Redesigning an antibody Fv against a viral DUF1508 protein

The surface this antibody covers is made mostly of β-strands and a few adjoining loops, with exposed hydrophobic side chains lying among polar and acidic ones. The target is a DUF1508 domain-containing protein from a viral metagenome. All structures and outcomes here are a structural model's predictions, plausible but never checked by experiment.

Target sequence: MTNNYKQKWHRVKIEGFFCYSLKISENFIFQIEPTNDGEYLIWFAAHGWLHEFLVVKSFKSAKSICNEIAIIIKNIRKIK

Starting Fv: VH: QVQLVQSGAEVKKPGASVKVSCKASGYTFTNSISHWVRQAPGQRLEWMGWIGLRSGHTRYSQKFQDRVTITRDTSTTTAYMELSSLRSEDTAVYYCALPSPGSGSNELRIWGQGTMVTVSS VL: DIVMTQSPDSLAVSLGERATINCKSSQSVLYEPFGKNYLAWYQQKPGQPPNLLIYWASTRVSGVPDRFSGSGSGTDFTLTISSLQAEDVAVYYCHQNLYNYVTFGGGTKVEIK

Here is the predicted structure of the unmutated complex.
């Protein structure tokens, strides 16, 4: 087992809010940003295009979901 | 090919509200964000906010957050921008815009034709 | 807000000469995951919506003439029209959309001298 990486999140503060991004690979990214309603919108980027993926009520849940999926994507690409 | 068609010009009195529609045709409506941008005669472009067309969640410019409501109806592939408590300085062309699917970027490539809103006593 | 400051407000250039427009952001517009500056340039002619020319600071949209080029990094960006044509008379806007927070510059009106 070479590595069990903690995911490396980038954080930017814009207008008093924190926005986050996680690079999975050159072509796959998660982005998390707050909404007006105090929830969190998760974006999934594939090949440079951002798609709305999911809205969740807590940042902890948003980050956990993205981390879990990132691990799955990295494992699938390495097996194949 | 995505096209955006907006509702027609409106004349309003101060204190009224206006609701502008933006109907999308082409790609799946829920794959994108619909932005709203306005421009008063001879003035700069002002971003008002966006709506995530899948989630219905919004982000508003701080300038407009108290008066703007952006909504969408996925069954009719239409986004709406409502601006309340209109003032004469709200006289402007209102645009909807969205990124092109598969473009590799999130810049505003697809623009509606614009809707002139005139606020006069 | 990320403030976008354009200069000059207006510019008069002879046909075939170079036009240079500057844009400065109040903070970095770099999107770390892609290593791209989320800085775009739009052209707007009277009575028309804006038309995207350049994104990621320097990438031309397909079909935009080669005389349009974008450059810069960090917070300082430039749009150059290398040989001004009559059809290039318009107002030009810089624009940032880092994490979908959008701000436009004040615009630069380009005219034939």
């Amino acid at each position: 087992m070479t590595n069990n990486y903690k995911q490396k999140w980038h954080r930017v503060k814009i207008e008093g809010f924190f926005c986050y991004s996680l690079k999975i690979s050159e072509n796959f990214i998660f982005q998390i940003e707050p909404t007006n309603d105090g929830e969190y919108l998760i974006w999934f980027a594939a090949h440079g295009w951002l798609h709305e993926f999911l809205v969740v009520k807590s940042f902890k849940s948003a980050k956990s979901i993205c981390n879990e999926i990132a691990i799955i994507i990295k494992n699938i690409r390495k097996i194949k | 090919q995505v096209q955006l068609v907006q509702s027609g010009a409106e004349v309003k009195k101060p204190g009224a509200s206006v609701k502008v529609s933006c109907k999308a045709s082409g790609y799946t409506f829920t794959n994108s964000i619909s932005h709203w941008v306005r421009q008063a005669p001879g003035q700069r472009l002002e971003w008002m906010g966006w709506i995530g067309l899948r989630s219905g969640h919004t982000r508003y410019s701080q300038k407009f957050q108290d008066r703007v409501t952006i909504t969408r109806d996925t069954s009719t592939t239409t986004a709406y921008m409502e601006l309340s408590s209109l003032r004469s300085e709200d006289t402007a062309v209102y645009y909807c815009a969205l990124p092109s699917p598969g473009s590799g970027s999130n810049e505003l490539r697809i623009w509606g034709q614009g809707t002139m809103v005139t606020v006069s006593s | 807000d990320i403030v976008m400051t354009q200069s000059p407000d207006s510019l008069a250039v002879s046909l075939g000469e170079r036009a240079t427009i500057n844009c400065k952001s109040s903070q970095s517009v770099l999107y770390e995951p892609f290593g791209k500056n989320y800085l775009a340039w739009y052209q707007q002619k009277p009575g028309q919506p804006p038309n995207l020319l350049i994104y990621w600071a320097s990438t031309r949209v397909s079909g935009v003439p080669d005389r349009f080029s974008g450059s810069g990094s960090g917070t300082d960006f430039t749009l150059t029209i290398s040989s001004l044509q009559a059809e290039d008379v318009a107002v030009y806007y810089c624009h940032q959309n880092l994490y979908n927070y959008v701000t436009f510059g004040g615009g630069t009106k380009v005219e034939i001298k």

Antibody residues carry H: or L: for the heavy or light chain and are numbered sequentially along each chain; target residues have no prefix. At the start, the light chain lies across V12, I14, S21 and their neighbours, while the heavy chain covers the region of T35, W43, W49 and E52. Each round alters the parent, meaning the best design so far.

Round 1. Changing P to E at position H:99 leaves predicted affinity about as it is. The proline, in CDR-H3, rests against W49, whereas the glutamate finds no lasting partner on the target. This particular contact therefore seems dispensable, but the new charge adds nothing, and the parent stays.

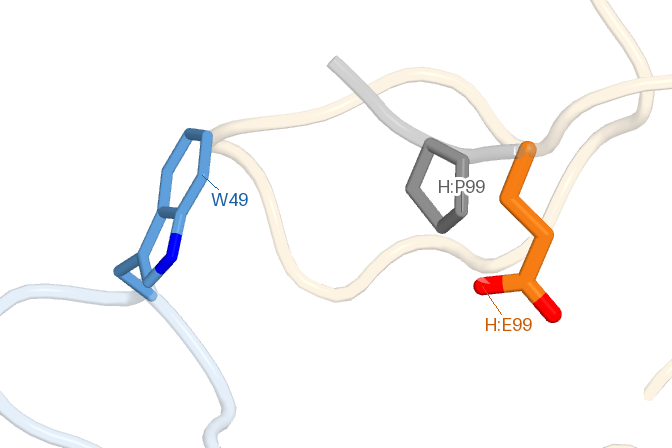
P to E at position H:99 beside W49, with the old side chain gray, the new one orange and the target's residues blue. Only one of the repeated predictions is pictured each time, with dashes for its possible hydrogen bonds; the text goes by what most predictions agree on, which may be fewer bonds.

Round 2. Carrying R to Y at position H:54, S to L at position H:100 and Y to S at position L:99, the binder is predicted to bind far worse than the parent. L:Y99, in CDR-L3, spreads over V12, I14, C19, Y20, S21 and Q31 and hydrogen-bonds to S21; the small serine reaches only I14. H:Y54 keeps its backbone hydrogen bond to E52 but loses arginine's additional one, and H:100 only grazes W49 either way. Emptying the L:Y99 site is the likeliest cause, though the changes are not separated.

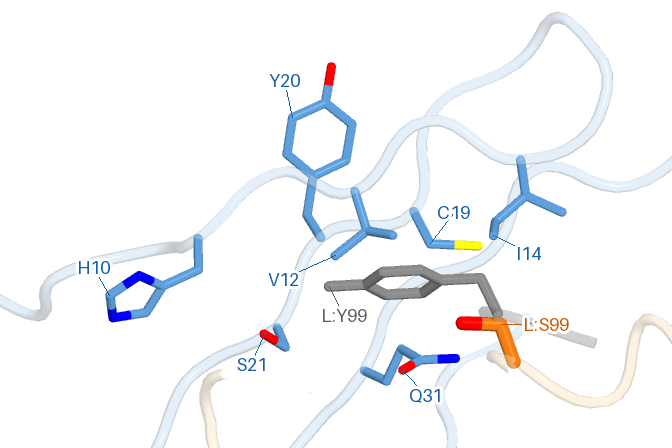
Y to S at position L:99, with H10, V12, I14, C19, Y20, S21 and Q31.

Round 3. With E to A at position L:32, the binder is expected to perform much like the parent. Both side chains lie against H10 from CDR-L1, which suggests that a short stub is enough here and the carboxylate contributes little. The glutamate is retained.

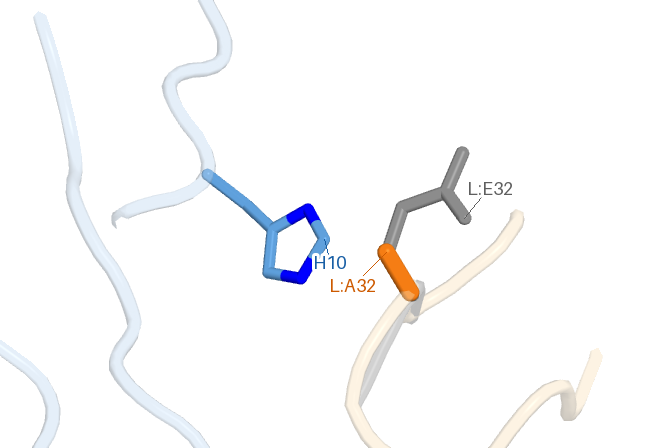
E to A at position L:32, next to H10.

Round 4. The modelled interface with R to Q at position H:59 is likely better than the parent's. This CDR-H2 residue gives up a salt bridge to E33, keeps its hydrogen bond to the P34 backbone, and now packs against F17 and T35. Elsewhere, L:N100 gains a hydrogen bond to E33, H:Y60 meets N36, and H:Q62 forms a backbone hydrogen bond with E15. The shorter, neutral side chain may let the surfaces settle together while E33 takes another partner, so a salt bridge is not automatically the best option. This design becomes the parent.

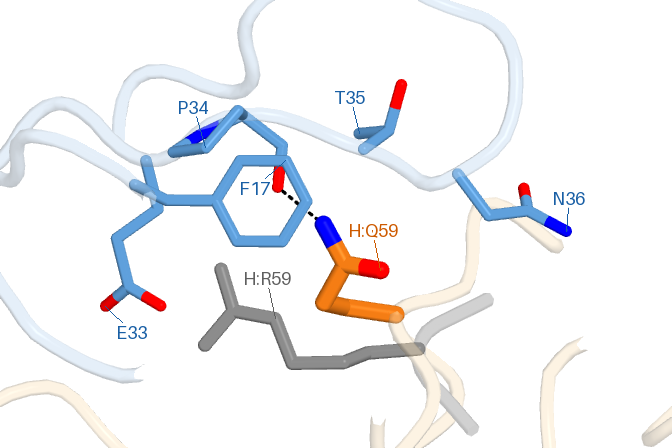
R to Q at position H:59, among F17, E33, P34, T35 and N36.

Round 5. Changing G to L at position H:52 and Y to F at position L:99 sharply weakens predicted affinity. The model cannot place the variant reliably, so only the old contacts can guide us. H:G52 sits just within reach of W43 and E52, where a leucine may not fit. Phenylalanine keeps the ring of L:Y99 but lacks the hydroxyl to bond with S21. Either change could be responsible, and both are dropped.

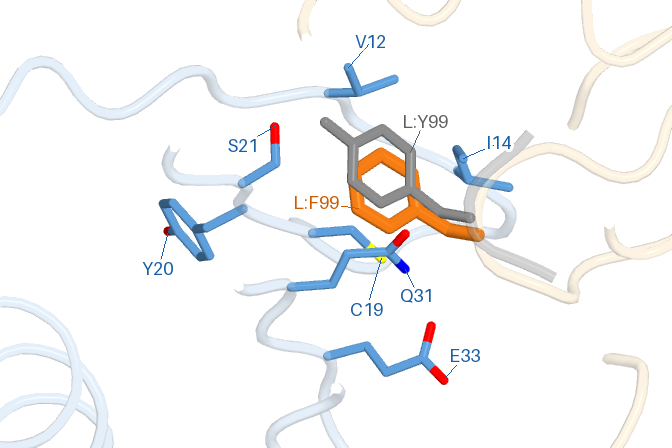
Y to F at position L:99, with V12, I14, C19, Y20, S21, Q31 and E33.

Round 6. Carrying N to D at position H:31 and F to Y at position L:34, the binder is predicted to bind better than the parent. In CDR-H1, the asparagine only skims W49 and L50, while the aspartate makes a backbone hydrogen bond to W49, perhaps through a small shift of the loop. L:Y34 lies on I29 just as the phenylalanine does. The new bond is the visible gain, but neither change is tested alone. Both go forward in the new parent.

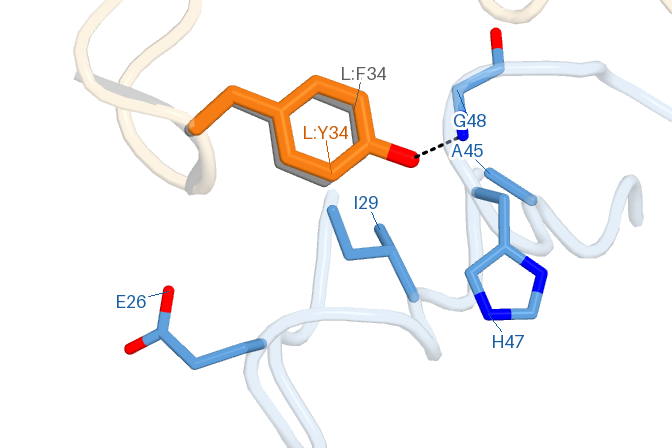
F to Y at position L:34, near E26, I29, A45, H47 and G48.

Round 7. With S to L at position H:55 and N to L at position L:100, the binder falls far short of the parent in the prediction. No dependable bound arrangement emerges. In the parent, H:S55 hydrogen-bonds to E52 through both backbone and side chain, and L:N100 hydrogen-bonds to E33. Leucine has no polar side-chain atoms, so each change probably leaves an acidic group facing a greasy neighbour.

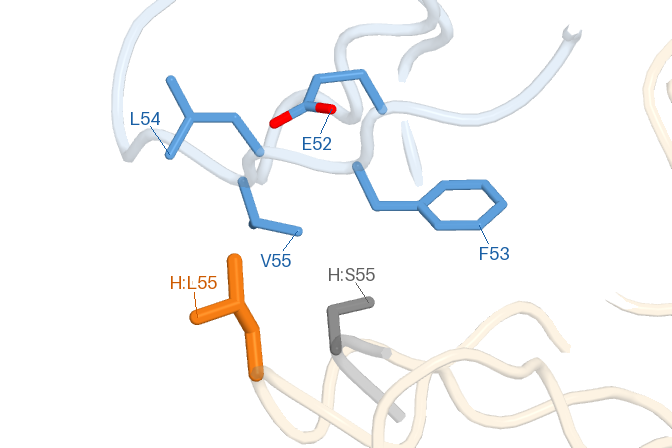
S to L at position H:55, beside E52, F53, L54 and V55.

Round 8. The modelled interface with I to V at position H:33, S to L at position H:55 and N to L at position L:100 is likely far worse than the parent's. Again the placement is uncertain. Valine shortens a side chain that leans on W43, but the two leucines already give a large drop without it, so we learn little about H:33 itself. The round 6 design remains the parent.

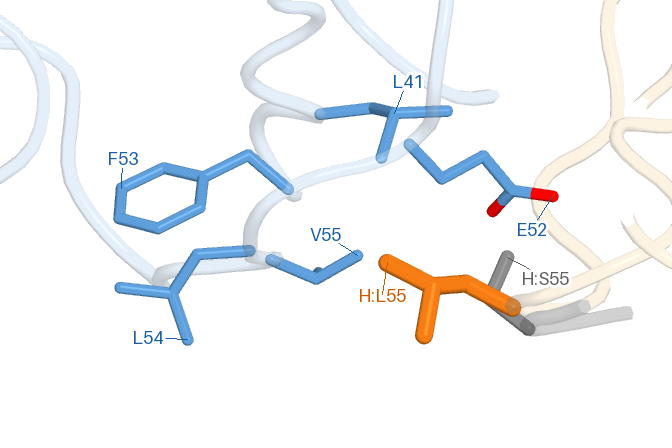
S to L at position H:55, with the variant laid onto the earlier design's pose near L41, E52, F53, L54 and V55.

Round 9. Changing Y to I at position L:101 weakens predicted affinity. The CDR-L3 tyrosine covers I14, E15 and C19; isoleucine keeps the first two and trades C19 for F17. The backbone hydrogen bond between H:Q62 and E15 disappears, as does the contact of L:Y31 with I29. The smaller, branched side chain may seat this parent less well, and the change is set aside.

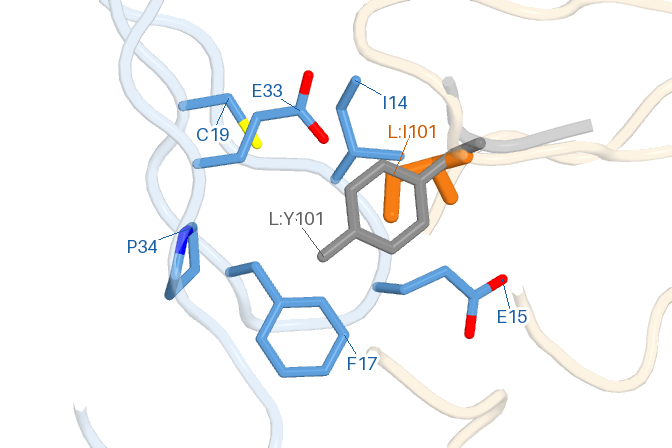
Y to I at position L:101, with I14, E15, F17, C19, E33 and P34.

Round 10. Carrying D to S at position H:31, S to Y at position H:105 and N to K at position L:100, the binder is expected to bind much worse than the parent. The model offers no trustworthy complex. The changes disturb the residue bonded to W49, add a large ring where serine just brushes G48, and replace the partner of E33. Lysine might seem a natural match for that glutamate, yet it could be too long for the site. The blame cannot be divided among the three.

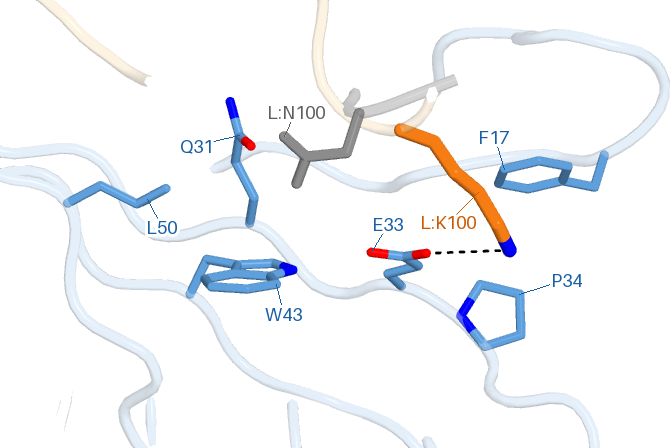
N to K at position L:100, near F17, Q31, E33, P34, W43 and L50.

Round 11. With S to L at position H:100 and Y to N at position L:99, the binder is predicted to underperform the parent badly. Its position on the target is unresolved. H:S100 makes only marginal contact with W49, whereas L:Y99 covers a broad patch that asparagine is too small to fill. Serine, phenylalanine and asparagine at L:99 have all accompanied large losses, suggesting that both ring and hydroxyl matter. None comes alone, however, and leucine at H:100 is also present in round 2.

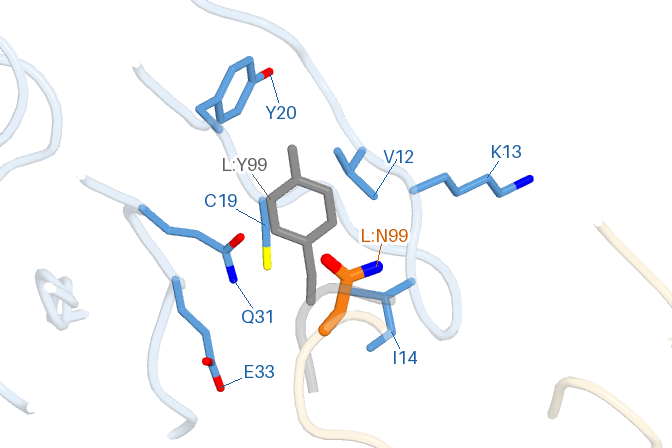
Y to N at position L:99, with V12, K13, I14, C19, Y20, Q31 and E33.

Round 12. The modelled interface with H to S at position H:57, Y to I at position L:101 and V to L at position L:102 is likely better than the parent's. H:H57 presses on T35 and V55, while the serine only lightly meets them and L41. L:I101 again swaps C19 for F17, L:Y31 again leaves I29, and neither residue at L:102 holds a steady target contact. Elsewhere, H:D31 gains a hydrogen bond to H51. Since the isoleucine alone is unfavorable in this same parent, one or both companions must make the difference, perhaps by easing crowding or reshaping CDR-L3. All three enter the new parent.

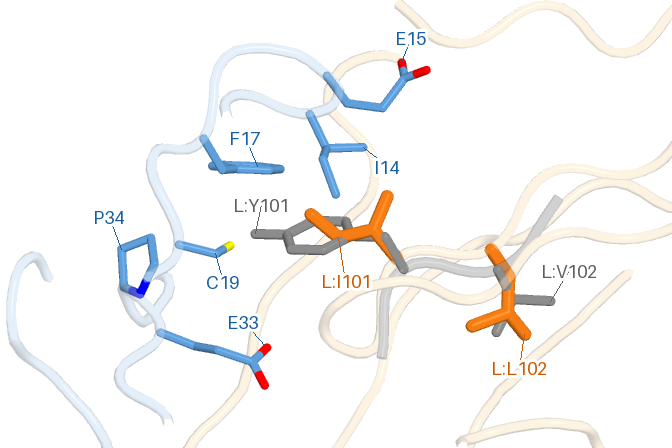
Y to I at position L:101 and V to L at position L:102, with I14, E15, F17, C19, E33 and P34.

Round 13. Changing R to L at position H:54 and P to L at position H:101 lowers predicted affinity. Locally little moves: H:L54 keeps the packing and backbone bond with E52, and H:L101 still rests on W49. But H:D31 loses its bonds to W49 and H51, while L:D1 gains bonds to the backbones of E15 and G16. The binder may be tilting away from a useful heavy-chain anchor, and the lost positive charge near E52 could also matter. The parent stays.

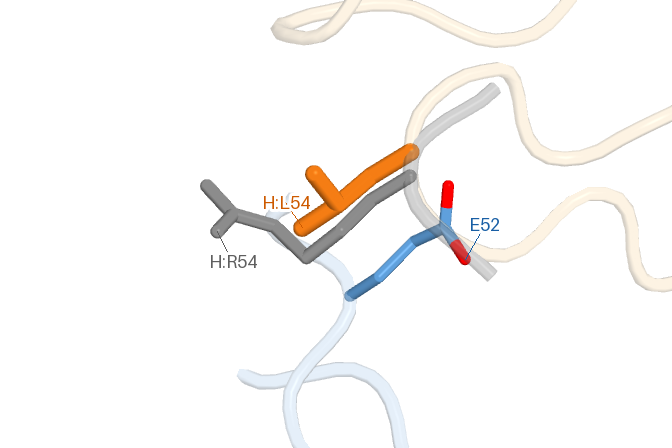
R to L at position H:54, beside E52.

Round 14. Carrying G to K at position H:102, the binder is predicted to bind worse than the parent. Lysine packs against W49, which the CDR-H3 glycine hardly reaches, and L:D1 gains a bond to the E15 backbone. However, H:D31 loses H51 and L:P33 loses H10. The added bulk apparently displaces more valuable contacts, so glycine is kept.

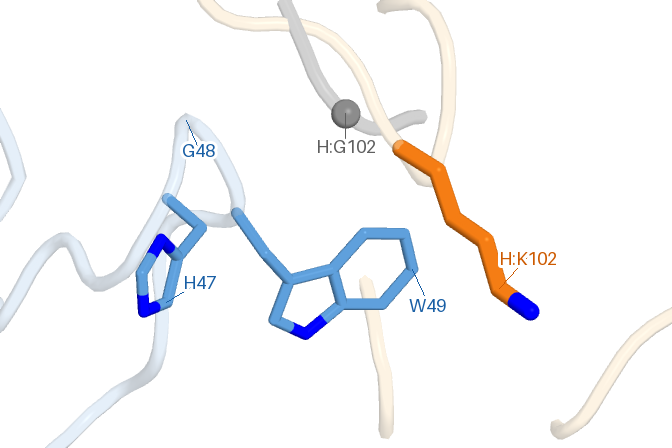
G to K at position H:102, near H47, G48 and W49.

Round 15. With R to N at position H:54, S to Y at position H:57 and G to S at position H:102, the binder is expected to fall well below the parent. The model settles on no convincing complex. Asparagine shortens the side chain lying along E52, tyrosine puts a ring back beside T35, L41 and V55, and serine replaces the glycine near W49. Crowding at H:57 would fit round 12, but remains a guess.

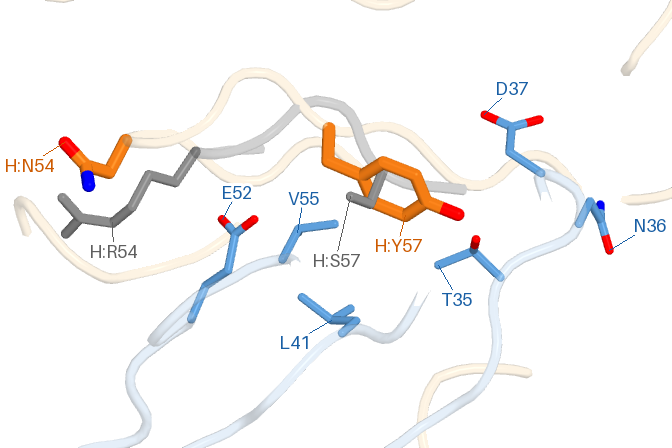
S to Y at position H:57 and R to N at position H:54, with T35, N36, D37, L41, E52 and V55.

Round 16. The modelled interface with D to Y at position H:31 is likely far worse than the parent's. This single change is enough to leave the binder without a reliable placement. The aspartate bonds to W49 through the backbone and to H51 through its side chain. Asparagine is tolerated here in the starting design, so the ring's bulk probably matters beyond the loss of charge.

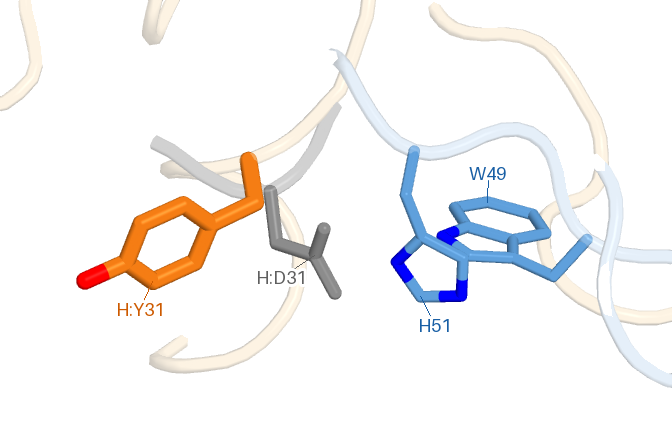
D to Y at position H:31, with the variant laid onto the earlier design's pose beside W49 and H51.

The best design overall comes from round 12 and also carries the changes of rounds 4 and 6. It is predicted to bind far better than the starting Fv, and its interface is modelled with confidence.

Final Fv: VH: QVQLVQSGAEVKKPGASVKVSCKASGYTFTDSISHWVRQAPGQRLEWMGWIGLRSGSTQYSQKFQDRVTITRDTSTTTAYMELSSLRSEDTAVYYCALPSPGSGSNELRIWGQGTMVTVSS VL: DIVMTQSPDSLAVSLGERATINCKSSQSVLYEPYGKNYLAWYQQKPGQPPNLLIYWASTRVSGVPDRFSGSGSGTDFTLTISSLQAEDVAVYYCHQNLYNILTFGGGTKVEIK

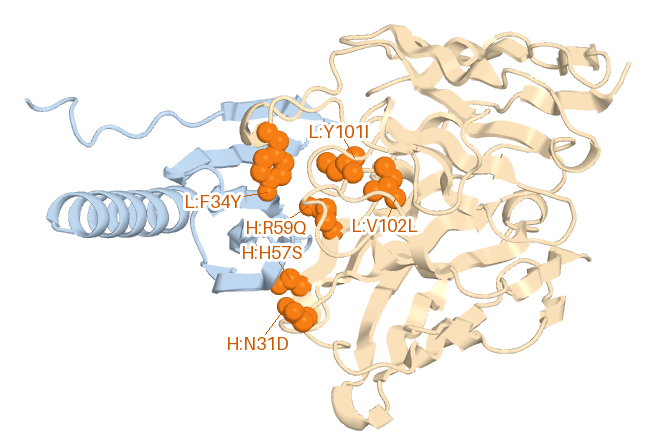
The whole final complex, with the target pale blue, the binder pale orange and the side chains that differ from the start as orange spheres.

On the light chain, the predictions favor tyrosine at L:99, laying a ring across the patch around V12, I14 and C19 and bonding to S21. They favor a compact polar partner for E33 at L:N100 and an aromatic residue at L:34 over I29. Isoleucine at L:101 is favored only alongside H:S57 and L:L102.

On the heavy chain, they favor a small polar residue, aspartate, at H:31 by W49 and H51, and glutamine over arginine at H:59. H:L53, H:R54 and H:S55 hold E52 with hydrogen bonds, while H:I33 and H:W50 supply hydrophobic cover for W43. H:99 and L:32 each tolerate the substitution tried.

The predictions argue against bulk at H:31 and H:102 and, less certainly because the changes come in groups, against enlarging H:52 or H:57, replacing L:Y99, or putting leucine in place of the polar partners of E33 and E52.